Q: The target is eIF-4F 25 kDa subunit, with the sequence MSVEDQKLQENSVEKNISADMIMKHPLQNVWSLWFYKNDRSKSWEENLTEIASFDTVEDFWALYNHIEIVGKLPPGCDYALFKQDIKPMWEDERNKRGGRWLINLQKYHRNPDLNTCWLEILLCMIGEAFDDYGENVCGAVVQVRGKIDRLALWTSDVENKGAIMKIGEILKERLHLHPRNGMIAYEPHAK

The starting minibinder is GERLSKEEFEALMDMYKQANAILAANPGASDEELAERLLEFARRDHPEFEEKMKRFIAGYFARRR

Predicted complex (target, then binder):
Amino acid sequence: MSVEDQKLQENSVEKNISADMIMKHPLQNVWSLWFYKNDRSKSWEENLTEIASFDTVEDFWALYNHIEIVGKLPPGCDYALFKQDIKPMWEDERNKRGGRWLINLQKYHRNPDLNTCWLEILLCMIGEAFDDYGENVCGAVVQVRGKIDRLALWTSDVENKGAIMKIGEILKERLHLHPRNGMIAYEPHAK
Amino acid sequence: GERLSKEEFEALMDMYKQANAILAANPGASDEELAERLLEFARRDHPEFEEKMKRFIAGYFARRR
Repeated sequence: MSVEDQKLQENSVEKNISADMIMKHPLQNVWSLWFYKNDRSKSWEENLTEIASFDTVEDFWALYNHIEIVGKLPPGCDYALFKQDIKPMWEDERNKRGGRWLINLQKYHRNPDLNTCWLEILLCMIGEAFDDYGENVCGAVVQVRGKIDRLALWTSDVENKGAIMKIGEILKERLHLHPRNGMIAYEPHAK
Repeated sequence: GERLSKEEFEALMDMYKQANAILAANPGASDEELAERLLEFARRDHPEFEEKMKRFIAGYFARRR
């Protein structure tokens, strides 16, 4: 038996260690994280990169802990988290009849409010906080800019007013948005 | 592995969320100090998930390299 065969056998034994120690907890959906970096020498589509997909609680946190905190991104950068089969562009079939709950944050609220709100939105999506209306959720985008940062939760159908309003209610409650910060509104993608 | 109840799932997510808050609040702390704080937190507030916290800690520091 070669040294390589012994290593393979030892690795196989290690993989059979208690499943409870390595068990990952599934999410209801598969999600993809995207990054946008504004490089003026490239098209918008060339600037958009799919970073990773995940479908477990543990893989989400491993990814989140590995990437840069959104509040530290250079202006012109975005993160987006979308269901695996939905691209983070309104031209996608699941997005083009939809719209978004849009939250504008002044730059001086970037730390910590942008980071806190972005994480809460991510947790709402992967944790299925929108009850029966979760199938109308497509994804979310955070955009770091010079004066105003933007957070948006994208929904699939502007005609489904009940879903839109319920999603917005849950989002407002989870983000603890105060009326004086009341920069949250729903808008369709298409004009 | 069994699927978690809704309450267990939410508790697990809350634990990881608070773990991340501890990490963010202590950017200058040593790896040993962070590991101690995270384990103390889990043992105090989420004892049912202590082993999961140990794996989170190990993964976090491995990825920072």

A: The structures and binding effects that follow, however plausible, are computed rather than measured.

Q: The first trial is G59A, in the binder's third helix, where Gly59 makes no lasting contact with the target. What happens?

A: It ranks lower. Alanine finds no partner either, so the contacts leave the drop unexplained.

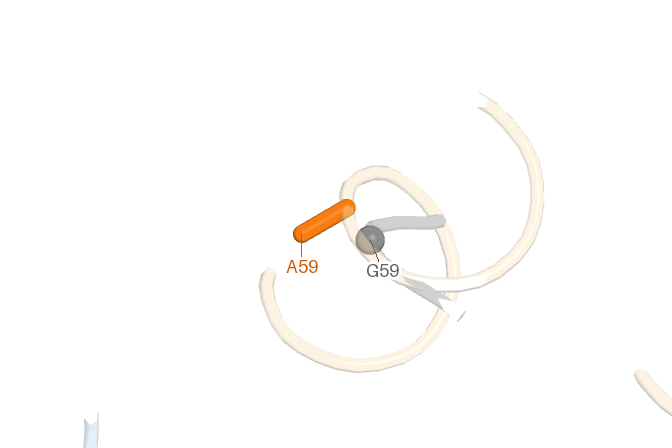
G59A, with no target residue close enough to draw; close-ups show old side chains in gray, new ones in orange and target residues in blue. Throughout, dashed lines are the polar contacts of just the one model drawn; only those that persist from model to model count as bonds in the text.

Q: What about F9L, K17M and Y60N together? In the first helix, Phe9 rests against target Leu27, Val57 and Gly127, while Lys17 meets Trp61 and Leu123 and forms a salt bridge with Glu120. In the third, Tyr60 touches target Asn65.

A: They are predicted to weaken binding greatly, and no reliable bound arrangement emerges. Losing aromatic bulk or the positive charge could each be responsible.

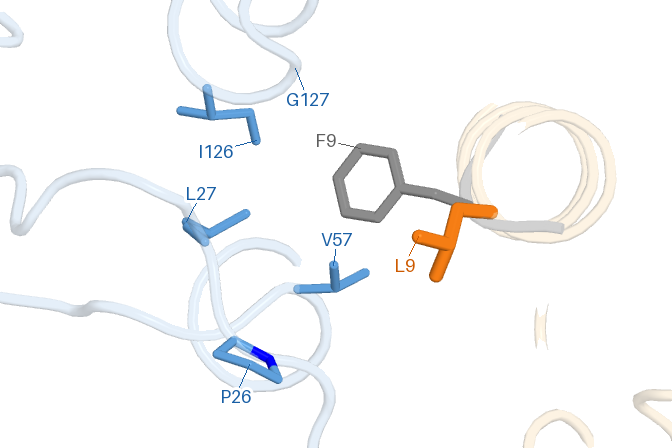
F9L, overlaid on the earlier pose, with target Pro26, Leu27, Val57, Ile126 and Gly127.

Q: Next come R3Q, Y16A and N20D. Arg3, in the opening loop, grazes target Pro26. In the first helix, Tyr16 covers target Val57 and Trp61, and Asn20 also touches Trp61.

A: This variant ranks lower, and the binder sits differently. Gln3 leans on Pro26, Ala16 keeps only Trp61, and Asp20 skims Trp61 and Asn65. Removing the tyrosine ring may cost hydrophobic contact, but its effect isn't isolated.

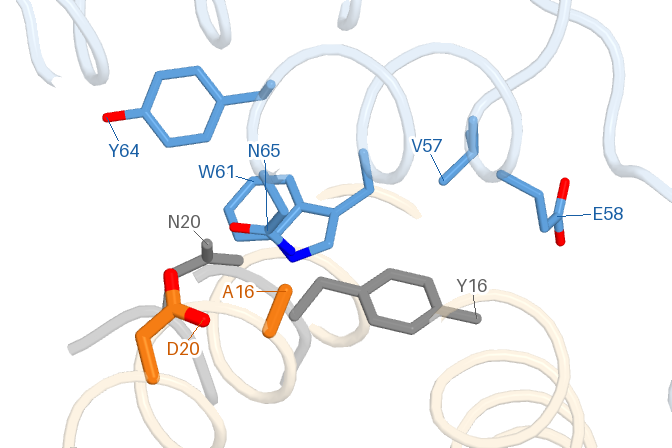
Y16A and N20D near target Val57, Trp61 and Asn65.

Q: How does K17R fare, given the lysine's contacts with target Trp61, Leu123 and Glu120?

A: It is predicted to be harmful. Arginine keeps Trp61 and the salt bridge but loses Leu123, so its broader tip may fit this template less well.

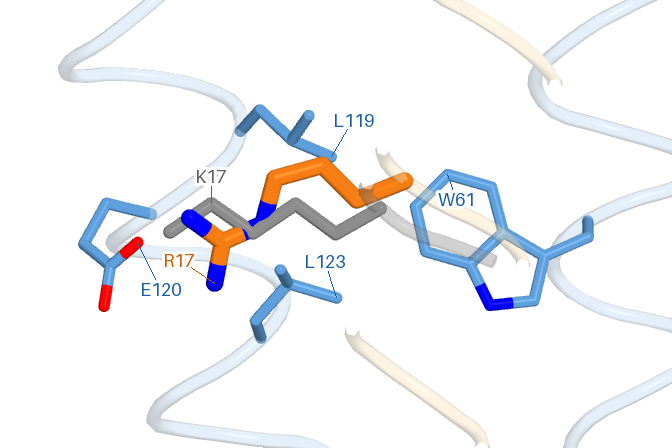
K17R with target Trp61, Leu119, Glu120 and Leu123.

Q: And K17Q, at that same lysine?

A: That ranks much lower. Glutamine still lies against target Trp61 and Leu123 but cannot form a salt bridge with Glu120, which suggests the charge matters most here.

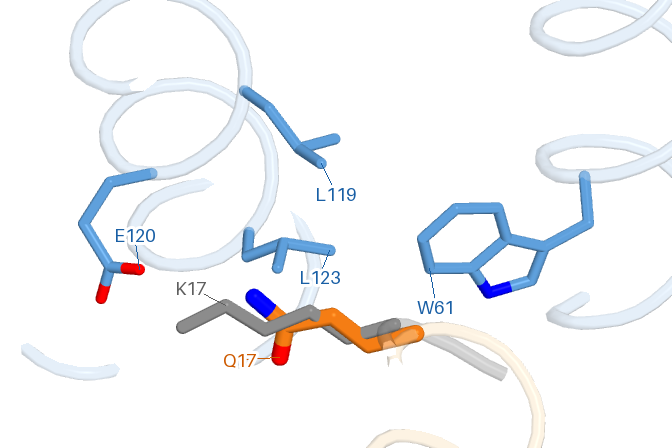
K17Q with target Trp61, Leu119, Glu120 and Leu123.

Q: Its neighbor Gln18 has no consistent partner on the target. What does Q18F do?

A: It is predicted to strengthen binding, and the variant becomes the template. Phe18 stays clear of the target too, so the effect is probably indirect. The opening loop engages: Glu2's backbone hydrogen-bonds to target His25, and Arg3 meets Pro26 and Gln28. Some first-helix contacts, with target His25, Leu27 and Ile126, lapse.

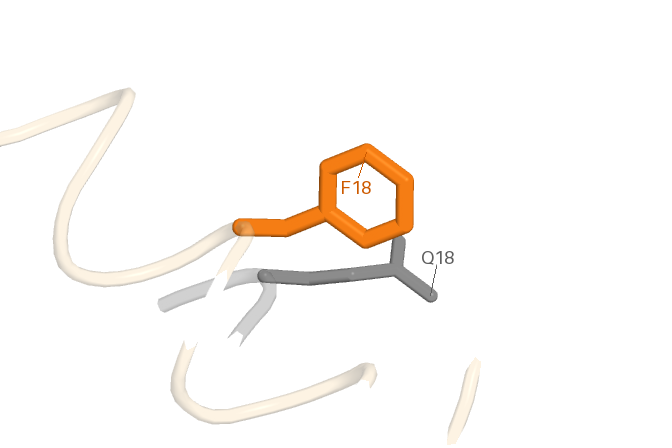
Q18F, with no target residue close enough to draw.

Q: Arg3 now lies along target Pro26 and Gln28, hydrogen-bonding to the latter. What follows from R3A?

A: Predicted binding weakens sharply. Alanine loses those partners, the binder moves, and Lys6 gives up a salt bridge to target Asp131. Arginine's long, polar-tipped side chain seems to anchor this end.

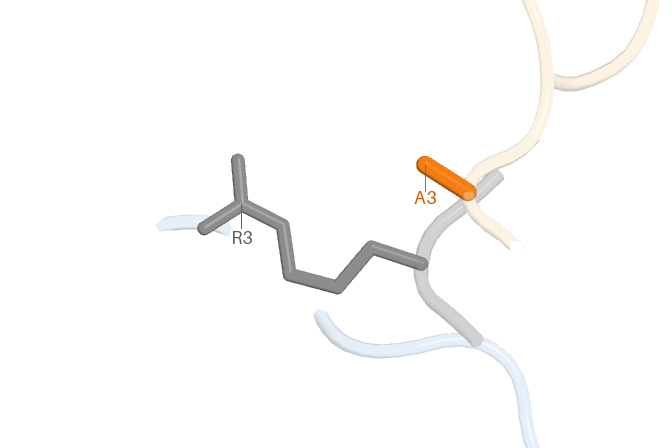
R3A, with the old binder overlaid on the new pose and no target residue close enough to draw.

Q: The next trial is D45N, in the second helix, where Asp45 is not part of the interface.

A: It ranks higher and is carried into the template. Asn45 also makes no lasting contact. Elsewhere, binder Leu12 gains target Val57 and Arg63 gains Glu58, while hydrogen bonds to target His25 disappear and Lys17 leaves Leu123. Removing a negative charge might suit the acidic groups on the target, but the contacts don't establish that.

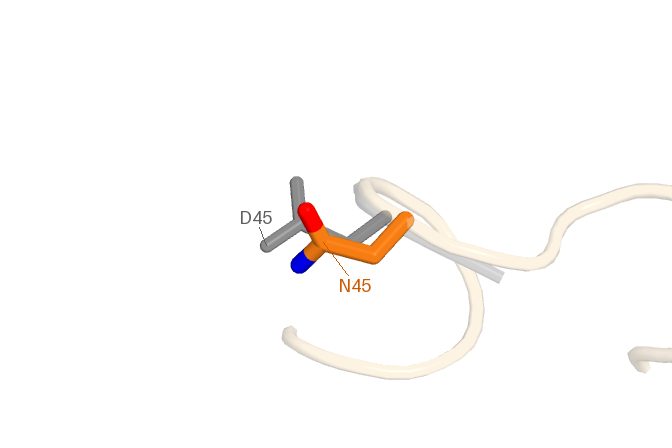
D45N, with the old binder overlaid on the new pose and no target residue close enough to draw.

Q: In this template, Lys17 touches target Leu119 and pairs with Glu120. What does K17R do here?

A: This time it is predicted to be harmless, with no gain, so lysine stays. Arginine keeps the salt bridge but leaves Leu119 and approaches the like charge of target Arg174. Positive charge looks like the main requirement, with tolerance for arginine depending on the surroundings.

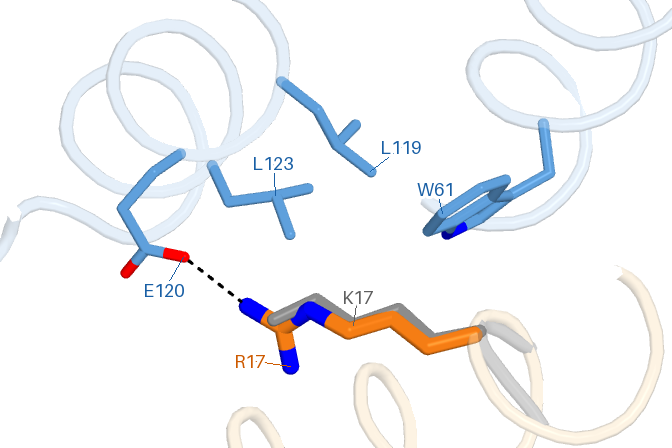
K17R in the updated template, with target Trp61, Leu119, Glu120 and Leu123.

Q: And G59A, now that Gly59 brushes target Met21 and Ile22?

A: The ranking is about level, and the template stands. Alanine only grazes Met21, probably too lightly to matter.

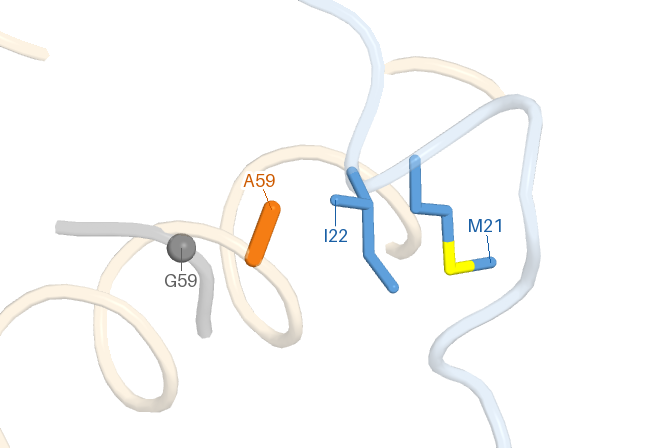
G59A beside target Met21 and Ile22.

Q: Asn20 currently hydrogen-bonds to target Asn65. How does N20Y turn out?

A: It is predicted to be very harmful. Tyrosine presses against target Trp61 and Asn65, but the hydrogen bond goes and the binder is displaced, with Arg63 leaving target Glu58. A large ring likely crowds a spot suited to a small polar group.

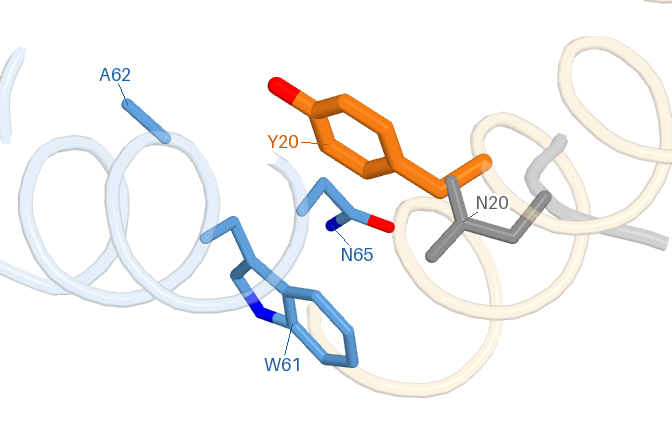
N20Y with target Trp61, Ala62 and Asn65.

Q: What about R55K, where the third helix's Arg55 rests on target Met21?

A: Predicted binding is essentially unchanged, and arginine is kept. Lysine only skims target Asp20 and Met21, suggesting that the original contact contributes little.

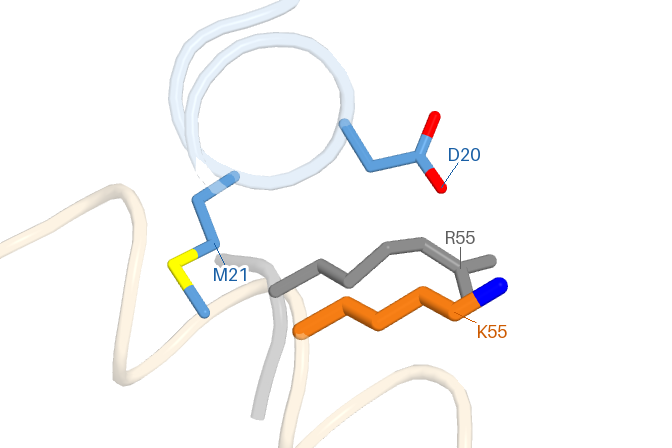
R55K beside target Asp20 and Met21.

Q: Now take E10W, Y16I and A62M. In the first helix, Glu10 forms a salt bridge with target Arg174, and Tyr16 covers Val57 and Trp61. In the third, Ala62 brushes target Ile22.

A: The combination ranks lower. Trp10 spreads over target Glu120, Leu123, Cys124 and Arg174, Ile16 keeps only Trp61, and Met62 reaches target Ile17. The added surface may not repay the lost salt bridge and tyrosine ring, though no single mutation can be blamed.

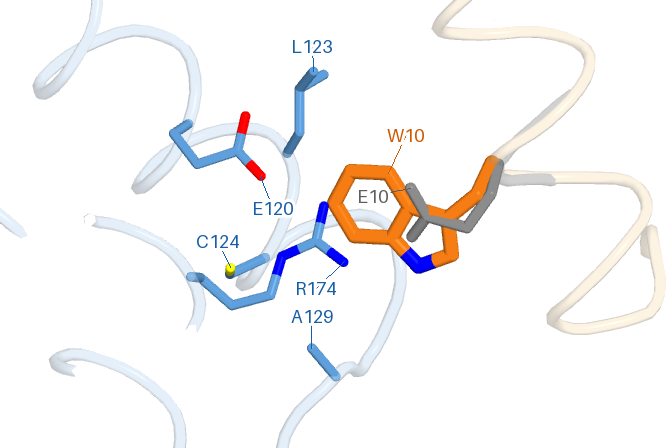
E10W with target Glu120, Leu123, Cys124 and Arg174.

Q: F56W, G59A and F61L all fall in the third helix. Neither phenylalanine holds a contact with the target, and Gly59 just reaches target Met21 and Ile22. What is the result?

A: Together they are predicted to be helpful, and all join the template. Trp56 grazes target His25, Ala59 settles against Met21 as Arg55 leaves it, and Leu61 stays off the interface. G59A alone made no difference in this template, so the gain probably needs at least one of the others, perhaps through changed packing within the binder.

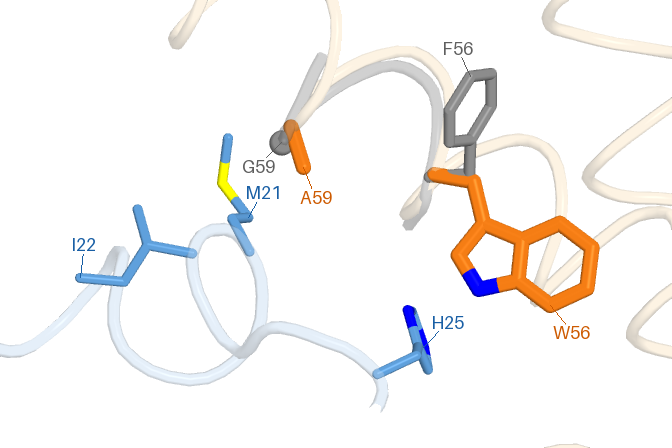
G59A and F56W with target Met21, Ile22 and His25.

Q: What does E2P do in the opening loop, where Glu2 lightly touches target His25 and Pro26?

A: It ranks about the same and is not adopted. Proline skims Pro26, binder Arg3 loses target Pro26 and Gln28, and Arg55 regains Met21. So the large cost of R3A may reflect more than those Arg3 contacts.

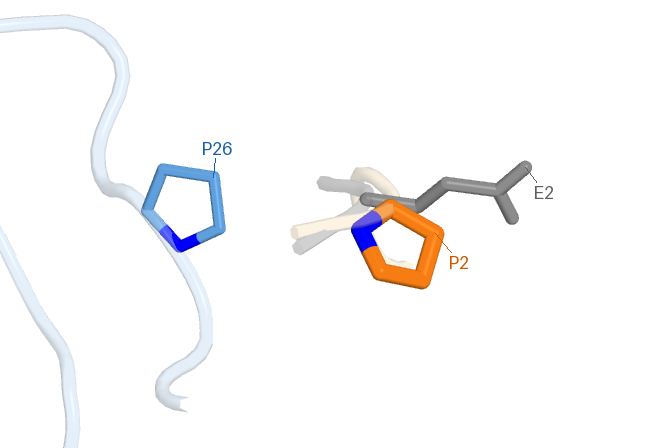
E2P beside target Pro26.

Q: Which design is best overall?

A: The template carrying Q18F, D45N, F56W, G59A and F61L. It ranks far higher than the start, and its interface is predicted with confidence. Its sequence is GERLSKEEFEALMDMYKFANAILAANPGASDEELAERLLEFARRNHPEFEEKMKRWIAAYLARRR

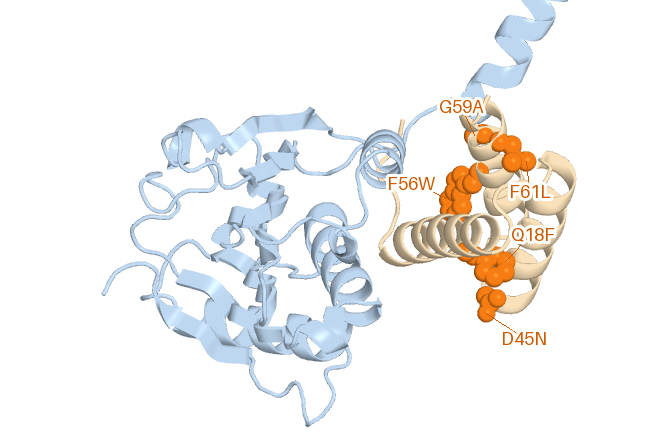
The final complex, with the target in pale blue, the binder in pale orange and side chains that differ from the start as orange spheres.

Q: What does this target want from a binder?

A: The predictions favor a helix that lays hydrophobic side chains, here Phe9, Leu12, Met13 and Tyr16, across target Val57, Trp61, Leu123 and Ile126, although these positions were never tested singly. Complementary charges border that patch: binder Lys6 with target Asp131, Glu10 with Arg174 and, best supported, Lys17 with Glu120.

At one end, they favor a long polar residue like Arg3 by target Pro26 and Gln28, with Leu4 against His25. At the other, they favor a small hydrogen-bonding residue like Asn20 facing target Asn65. The third helix adds Ala59 against target Met21, and Arg63 against Ile22 and Glu58.

They disfavor neutralizing binder position 17, cutting Arg3 down to alanine or putting a bulky ring at position 20, and less certainly, shrinking Phe9 or Tyr16. Positions off the interface also deserve attention, since Phe18 and Asn45 each improve predicted binding without a lasting contact of their own.